Designing an antibody Fv against a DUF952 domain-containing protein

The target, a DUF952 domain-containing protein from Myxococcota: MDEPKRFESHVYKLLERADWESIEGQAEWDGSEVDRRDGFIHFSAADQVAETLRKHFATASELVLLSVSTSTVSLTWEPSRGGALFPHLYGPLPLGAIDRVEHLPRGPSGHELPPTLGLDSQRRE

The starting Fv, numbered sequentially along each chain: VH: EVQLVQSGAEVKKPGASVKVSCKASGYDFTKGNIYWVRQAPGQGLEWIGEILIYNLKTNFNEKFKSRATLTVDTSTSTAYLELSSLRSEDTAVYYCARIPIDGYWGQGTLVTVSS VL: DIQMTQSPSSLSASVGDRVTITCKASQNTNGYLAWFQQKPGKAPKGLIYSTDDLESGVPSRFSGSGSGTDFTLTISSLQPEDFATYYCQQQDRFPPTFGQGTKVEIK

Structure prediction before any mutation:
Amino acid sequence: MDEPKRFESHVYKLLERADWESIEGQAEWDGSEVDRRDGFIHFSAADQVAETLRKHFATASELVLLSVSTSTVSLTWEPSRGGALFPHLYGPLPLGAIDRVEHLPRGPSGHELPPTLGLDSQRRE
Amino acid sequence: EVQLVQSGAEVKKPGASVKVSCKASGYDFTKGNIYWVRQAPGQGLEWIGEILIYNLKTNFNEKFKSRATLTVDTSTSTAYLELSSLRSEDTAVYYCARIPIDGYWGQGTLVTVSS
Amino acid sequence: DIQMTQSPSSLSASVGDRVTITCKASQNTNGYLAWFQQKPGKAPKGLIYSTDDLESGVPSRFSGSGSGTDFTLTISSLQPEDFATYYCQQQDRFPPTFGQGTKVEIK
């Protein structure tokens, strides 16, 4: 039987800026420490990024948002957070699959997501 | 349904080794990881280490890294913990668990180390 | 290693009571905090992951909250089957570490 999945053109990864700088220029990346502990790289769909930011990155000083094309990686969509499907990559992320790296400005209420979030996926189509 | 079924209880002398098995079923064994936790009688939980099935990388609690070996046999969907140079303080119930997604644990394997 | 300290070490409560267990981490865990329930003679069972996400099949009377270093497990209306020891675990950094446990006894 086919596994459950969502049809998205892009998925997203939040990263501390220092962590991005440490891997920038490499061919591939094995994920954050949490990703390596869990055995897969955690991603978010566009509508899932804000809660991930709030839950896991609220105290981070500087963040980047990676946009990853789903056509270049093999994602497994699995239930998490409230039963919704979240995209997981079992294996390293080829850095060539990253279409965009955006620095997130920090406003008075915390980090601000780009207003174009999700425009690479369904809403521009 | 997800199941993790562990091998039976073991009695060992100090200085010996023990190998505990953990057979997984009900999911794609190559996704995620298996980690190992122990619980000495009347005590709390202590993480031993993990093996990532995708690439066979291991991570260990420093306390165990010189004595513990984690392996898998993907053809039988079975993970193994081997702990060598056993001491009486290694007497504990040893659990395998599938983390992170749904928190399934094996039933536990009592290892008793006594002279 | 991140040290996890639970409070209280034990408590007694009546069926229907609201029960609160706290867990403090020695460092920020970035919200990667789980709760487990263990009944005597049984393996632990996952209750909550990522601070406040319930595992499948866990009754809604269980809830988690907190941020940074301070976390709480709440049982809104204690039931007889909730007699157990509860453990928190940080899952942010190696080695993932457990709290010492909180034993909940039903009066």

All structures and binding outcomes here are computer predictions, not measurements.

1. Does the binder bind the target better with heavy Gly32 to Phe and light Asn30 to Asp, Tyr49 to His and Ser50 to Arg? No, it is predicted to bind far worse than the incumbent, the best design so far and for now the starting one. Light Asn30 and Ser50 hydrogen-bond through their backbones to target His56 and Lys55, while light Tyr49 bonds to the backbone of target Arg81. The new design cannot be placed reliably, but arginine beside target Lys55 may bring repulsion.

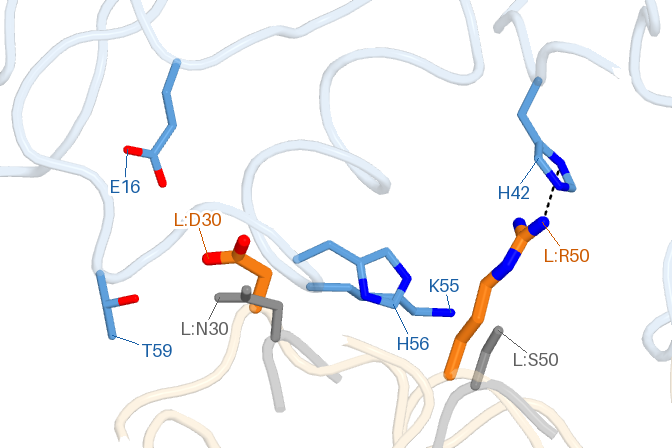
Light Asn30 to Asp and Ser50 to Arg near target Lys55, His56 and Thr59, with old side chains gray, new ones orange and target residues blue. These views use one predicted model apiece and draw its polar contacts as dashes; the discussion ignores those that don't recur across predictions.

2. Could heavy Gly32 to Asp with light Tyr49 to Phe, Phe94 to Tyr and Pro96 to Val weaken the interaction? Yes, it likely does. Without its hydroxyl, light Phe49 rests against target Arg81 but forms no hydrogen bond. Light Tyr94 still touches target Glu33 and Arg37 but loses the backbone bond to that glutamate, and light Val96 makes no lasting contact. Heavy Asp32 grazes the like-charged target Asp38, while heavy Lys31 lets go of target Glu3 and Thr76.

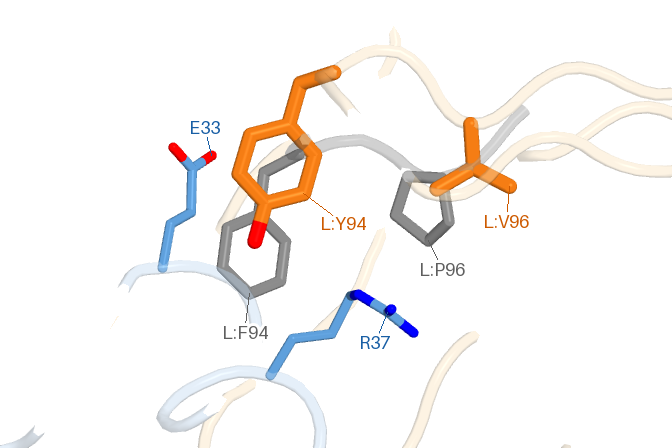
Light Phe94 to Tyr and Pro96 to Val beside target Glu33 and Arg37.

3. What is your best estimate: do heavy Pro100 to Lys and light Thr29 to Val, Gln91 to Glu and Asp92 to Phe strengthen, weaken or preserve binding? They preserve it, by this estimate, and the incumbent stays. Heavy Lys100 gains a salt bridge to target Asp38 but gives up the proline's contact with target Phe40. Light Glu91 keeps the backbone bond to target Arg37, and the other swaps change little directly. Light Arg93 pairs with target Glu33 as heavy Lys31 parts from target Glu3, so gains and losses may cancel.

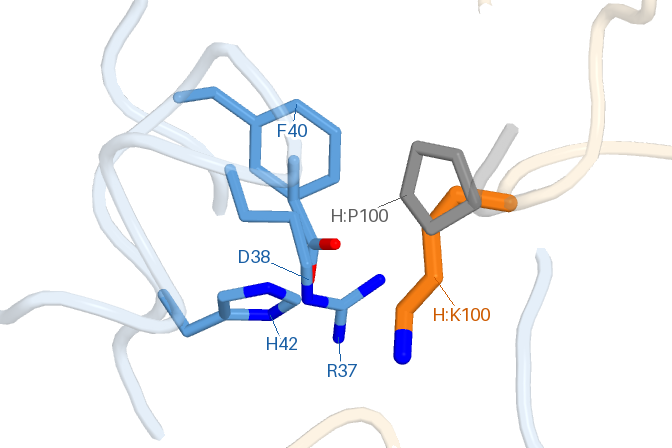
Heavy Pro100 to Lys beside target Asp38 and Phe40.

4. Does binding improve with heavy Leu52 to Phe and light Gly31 to Ser? No, the prediction is far worse. In the incumbent, heavy Leu52 lies against target Arg36 and Gly39, and light Gly31 skims target Lys55 and His56. Both swaps add bulk and could crowd the interface, though the modelled complex is too uncertain to show it.

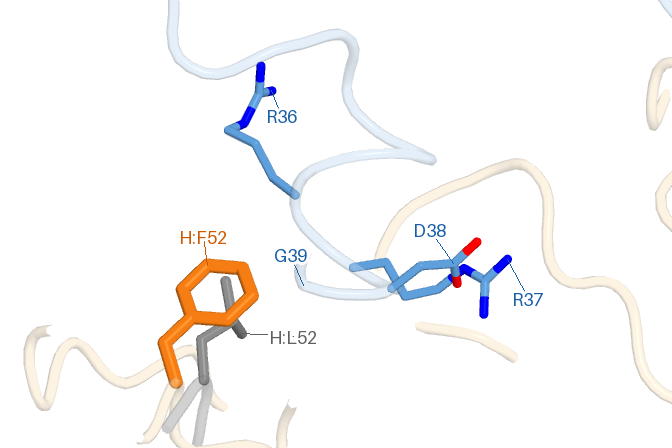
Heavy Leu52 to Phe, overlaid on the incumbent's pose, near target Arg36 and Gly39.

5. Could heavy Pro100 to Asn with light Gly31 to Ala weaken the interaction? Yes, it likely weakens it. Heavy Pro100, in CDR-H3, sits against target Asp38 and Phe40, and asparagine offers neither its nonpolar ring nor a positive charge. Light position 31 also gains a side chain again. With no dependable pose, either swap could be responsible.

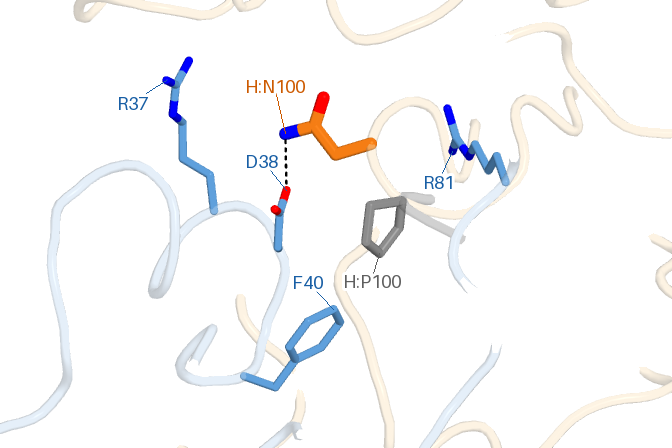
Heavy Pro100 to Asn near target Asp38 and Phe40.

6. Would you estimate that heavy Lys31 to Ser and Tyr54 to Gln, with light Tyr32 to Ile and Phe94 to Asn, strengthen, weaken or preserve binding? They weaken it greatly, by this estimate. The swaps remove aromatic rings that cover the target: heavy Tyr54 on its Tyr90 and Gly91, light Tyr32 on its Val34 and His56, and light Phe94 on its Glu33 and Arg37. Heavy Lys31 also lies along target Tyr90. Losing so much surface may explain why no clear pose emerges.

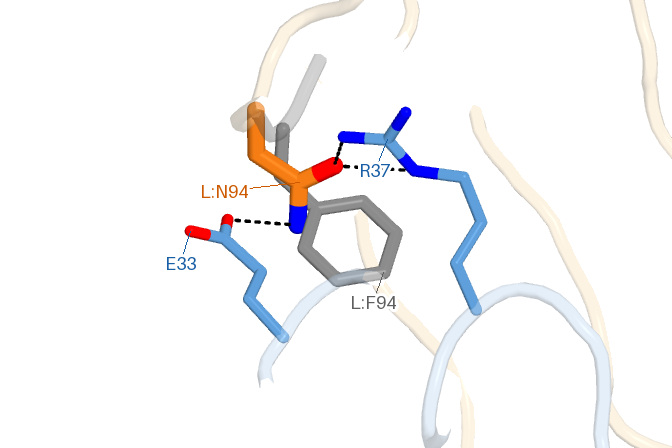
Light Phe94 to Asn near target Glu33 and Arg37.

7. Does the binder do better with heavy Lys31 to Thr and Gly32 to Met, plus light Asn30 to Glu and Tyr32 to Phe? No, predicted binding is far worse, with no trustworthy pose. Heavy Gly32 brushes target Asp38, Gly39 and Tyr90, where methionine may not fit, and threonine lacks the reach and charge of heavy Lys31. The light swaps alter residues that meet target His56.

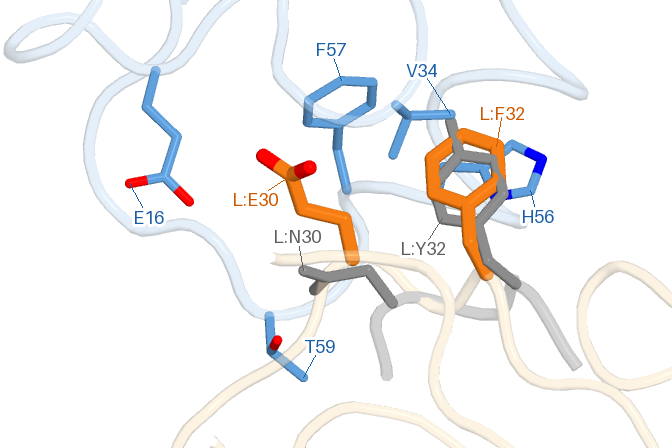
Light Asn30 to Glu and Tyr32 to Phe near target Val34, His56 and Thr59.

8. Could heavy Leu52 to Asp with light Asn30 to Leu, Ser50 to Leu and Asp92 to Ser weaken the interaction? Yes, probably by a lot. Aspartate puts a charge where heavy Leu52 offers a nonpolar surface, and the new leucines bring greasy bulk to the polar patch at target Lys55 and His56. The old light-chain bonds there use backbone atoms, so side-chain effects on them would be indirect. The new contacts cannot be resolved.

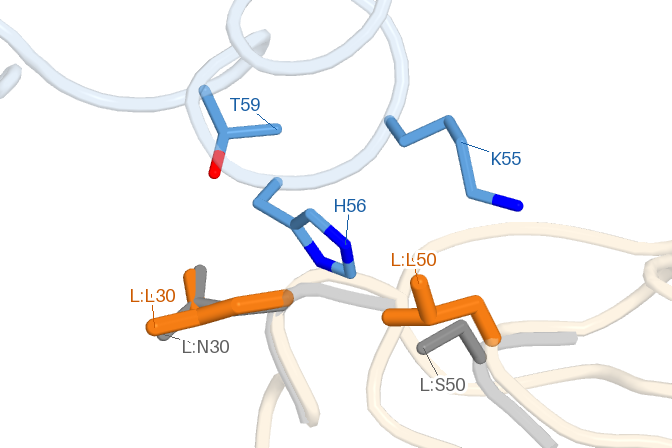
Light Asn30 to Leu and Ser50 to Leu, overlaid on the incumbent's pose, near target Lys55 and His56.

9. At your best estimate, do heavy Asn33 to Leu and Leu52 to Ala, with light Gln91 to Glu and Phe94 to Tyr, strengthen, weaken or preserve binding? They are expected to weaken it sharply. Every swap lies around target Arg36 and Arg37. Heavy Asn33 hydrogen-bonds to the backbone of target Arg37, which a leucine side chain cannot do. Light Glu91 was tolerated in design 3, so suspicion falls on the others, but the pose is too doubtful to say more.

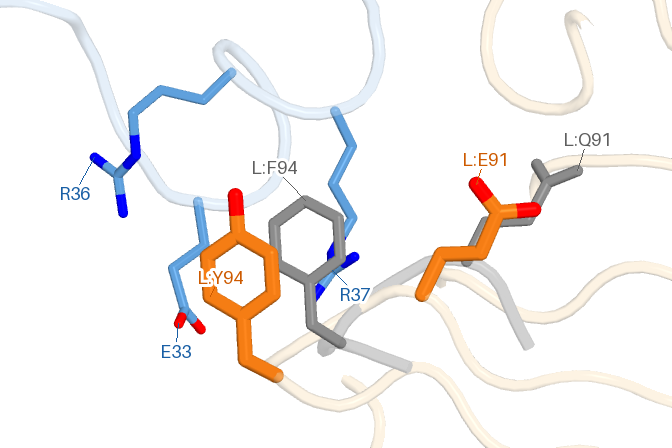
Light Phe94 to Tyr and Gln91 to Glu near target Glu33, Arg36 and Arg37.

10. Is binding better with heavy Tyr54 to Asp and light Asp53 to Asn? No, it is computed to be far worse, and the binder finds no settled position. Aspartate cannot supply the broad face that heavy Tyr54 presents to target Tyr90 and Gly91. Asparagine keeps the shape of light Asp53 but drops the charge behind its salt bridge to target Lys55.

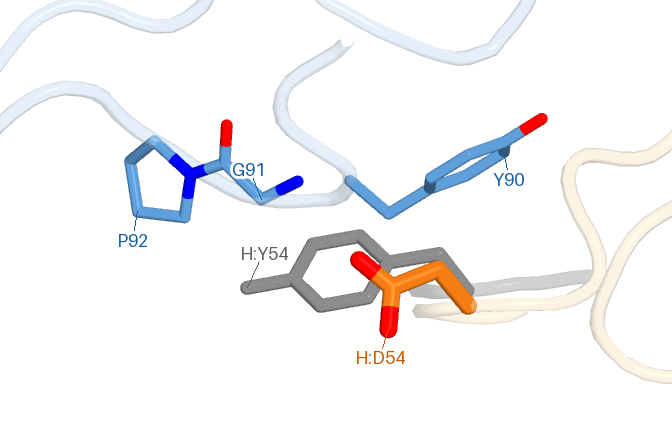
Heavy Tyr54 to Asp, overlaid on the incumbent's pose, near target Tyr90, Gly91 and Pro92.

11. Could light Tyr32 to Gly with light Asp53 to Glu weaken the interaction? Yes, it likely weakens it severely. Glycine removes the whole ring that meets target Val34 and His56. Glutamate keeps the charge facing target Lys55 but lengthens its reach. The missing ring seems the likelier cause, though there is no reliable structure to confirm it.

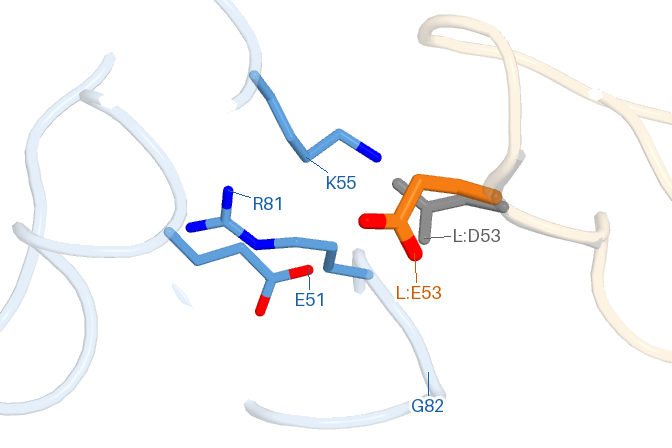
Light Asp53 to Glu, overlaid on the incumbent's pose, near target Glu51, Lys55 and Arg81.

12. What is your estimate for heavy Pro100 to Leu with light Asp53 to Ser: stronger, weaker or unchanged binding? Weaker, by this estimate. Heavy Leu100 loses hold of target Asp38 and Phe40, so being nonpolar is apparently not enough here. Light Ser53 trades the salt bridge to target Lys55 for a hydrogen bond, and light Ser50 loses its bond to that lysine. New contacts from light Tyr49 and Glu55 around target Arg81 do not seem to compensate.

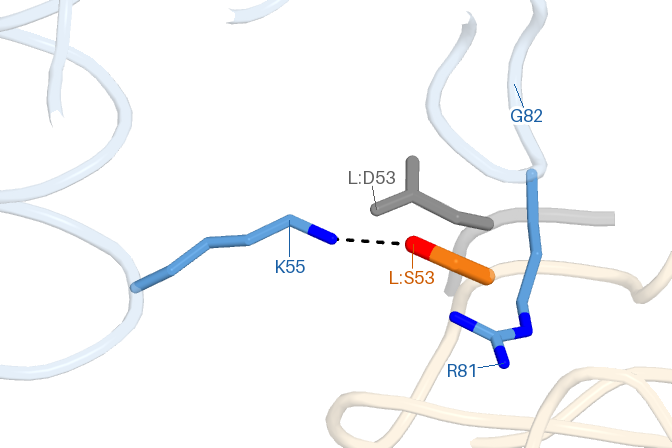
Light Asp53 to Ser beside target Lys55 and Arg81.

13. Does the binder bind better with heavy Leu52 to Phe and light Asn30 to Arg, Tyr32 to Arg and Asp52 to Phe? No, far worse in the prediction, with no convincing pose. Light Asp52 forms a salt bridge with target Lys55. Removing it while adding arginines near target His56 may turn local attraction into repulsion. Heavy Phe52 could again crowd target Arg36 and Gly39.

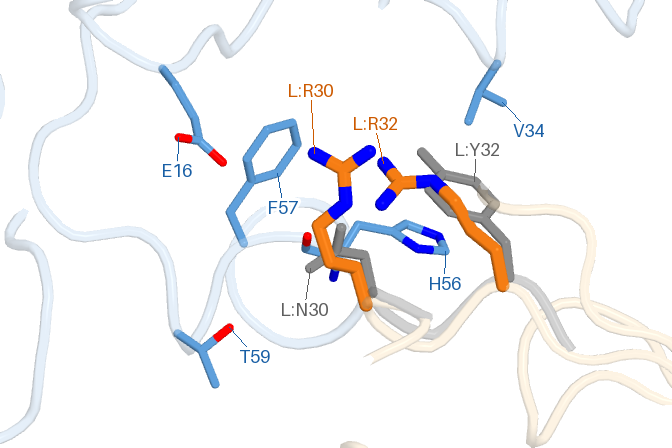
Light Tyr32 to Arg and Asn30 to Arg, overlaid on the incumbent's pose, near target Val34, His56 and Thr59.

14. Could heavy Lys31 to Ser and Ile101 to Trp, with light Phe94 to Tyr and Pro96 to Arg, weaken the interaction? Yes, likely by a wide margin. Tryptophan may be too large where heavy Ile101 meets target Phe40, and light Arg96 puts a positive charge where proline just reaches target Arg37. Serine is probably too short to keep heavy Lys31's contacts with target Glu3, Thr76 and Tyr90. The uncertain pose leaves these explanations open.

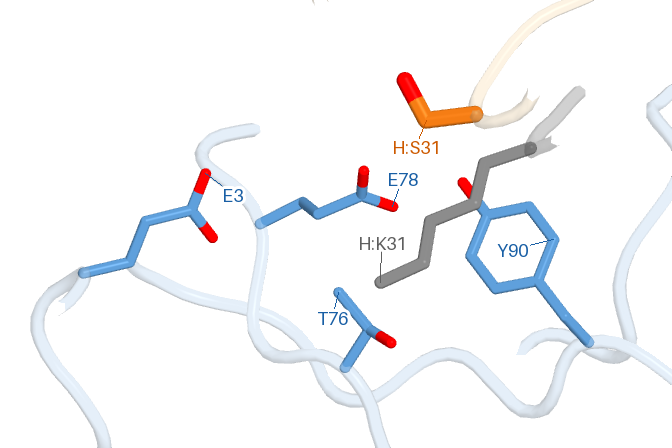
Heavy Lys31 to Ser near target Glu3, Thr76 and Tyr90.

15. Would you estimate that heavy Leu52 to Pro with light Gln91 to Ser strengthens, weakens or preserves binding? It strengthens it, by this estimate, and this design becomes the incumbent. Heavy Pro52 gives up the leucine's contacts with target Arg36 and Gly39. Light Ser91 keeps the backbone bond to target Arg37 without the glutamine's side-chain contact, and heavy Asn33 gains a bond to the backbone of target Arg36. Smaller side chains may let this stretch settle in, but the contacts do not fully explain the gain.

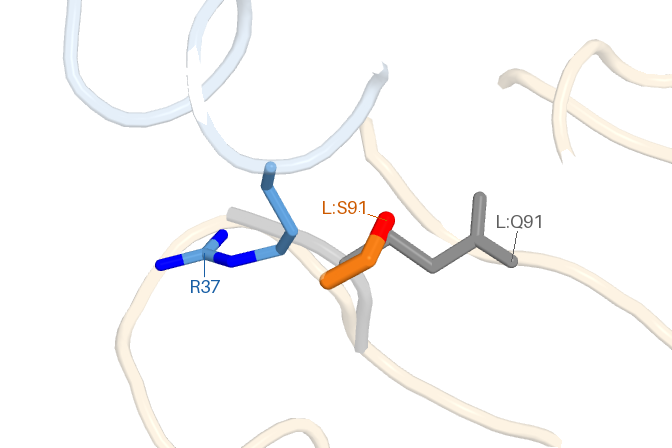
Light Gln91 to Ser beside target Arg37.

16. Does binding improve with heavy Pro52 to Leu, Pro100 to Arg and Ile101 to Pro, plus light Asp92 to Tyr? Yes, it is predicted to be better, and this becomes the incumbent, with light Ser91 carried along. Heavy Leu52 returns to target Arg36 and Gly39. Heavy Arg100 keeps contact with target Phe40, adds Asp38 and hydrogen-bonds to target Ser80, as suits a long side chain with a positive tip. Heavy Pro101 meets target Phe40 and Glu78, whereas the previous incumbent's isoleucine had no steady partner. Light Tyr92 retains the backbone bond to target Arg37. Elsewhere, heavy Tyr54 gains target Asp30 and Pro92, and light Asn30 gains target Thr59. No single swap can take the credit.

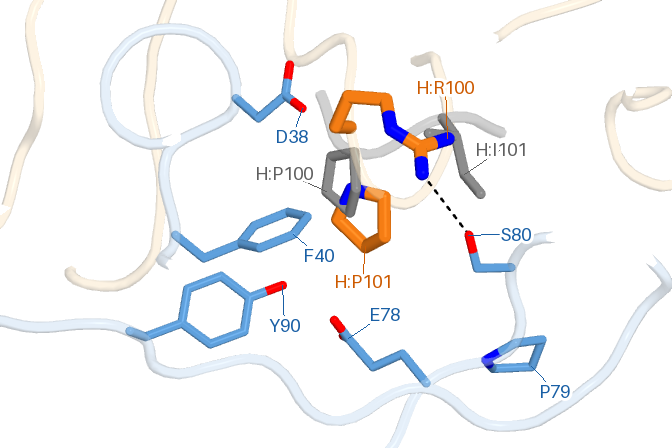
Heavy Pro100 to Arg and Ile101 to Pro among target Asp38, Phe40, Glu78 and Ser80.

17. Could heavy Lys31 to Asp, Gly32 to Ala and Glu50 to Trp, with light Gly31 to Lys, weaken the interaction? Yes, likely very much, and the incumbent stays. Tryptophan replaces the acidic heavy Glu50 beside target Arg37 with a large neutral ring, and aspartate shortens the heavy side chain lying on target Tyr90. Light Lys31 brings like charge toward target Lys55, and heavy Ala32 adds bulk near target Gly39. No firm pose distinguishes these possibilities.

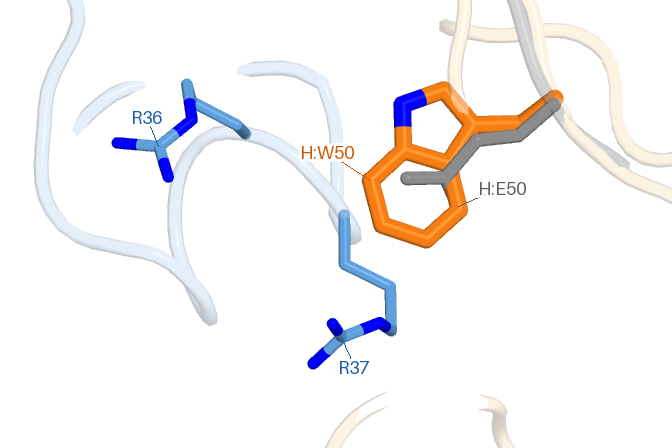
Heavy Glu50 to Trp, overlaid on the incumbent's pose, near target Arg36 and Arg37.

The best overall is design 16, with a confidently modelled interface and far better predicted binding than the start. It carries heavy Pro100 to Arg and Ile101 to Pro, and light Gln91 to Ser and Asp92 to Tyr.

Its sequence: VH: EVQLVQSGAEVKKPGASVKVSCKASGYDFTKGNIYWVRQAPGQGLEWIGEILIYNLKTNFNEKFKSRATLTVDTSTSTAYLELSSLRSEDTAVYYCARIRPDGYWGQGTLVTVSS VL: DIQMTQSPSSLSASVGDRVTITCKASQNTNGYLAWFQQKPGKAPKGLIYSTDDLESGVPSRFSGSGSGTDFTLTISSLQPEDFATYYCQQSYRFPPTFGQGTKVEIK

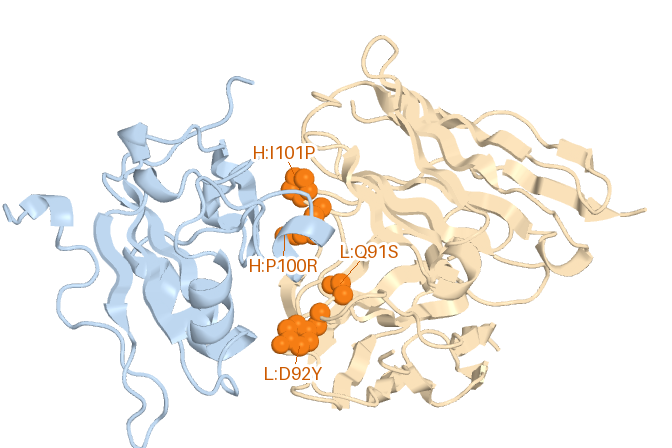
The final complex, with the target pale blue, the binder pale orange and side chains that differ from the start as orange spheres.

The predictions favor a binder that surrounds target Arg37, using heavy Asn33 and Tyr35 to bond to its backbone, acidic heavy Glu50 alongside, and the backbones of light Ser91 and Tyr92. At target Asp38 and Phe40, they favor a long, positive side chain at heavy 100, ideally arginine followed by compact proline. Target Lys55 suits the acidic light Asp52 and Asp53, while target Asp30 and Glu33 pair with basic heavy Lys57 and light Arg93. Aromatic heavy Tyr54, light Tyr32 and light Phe94 fill out the interface, with light Tyr49 and Asn30 adding hydrogen bonds.

The predictions disfavor side chains at heavy Gly32 and light Gly31, positive charge near target Lys55, and bulky rings at heavy 50, 52 and 101. Because every swap is tried in company, these are leanings rather than rules for single positions.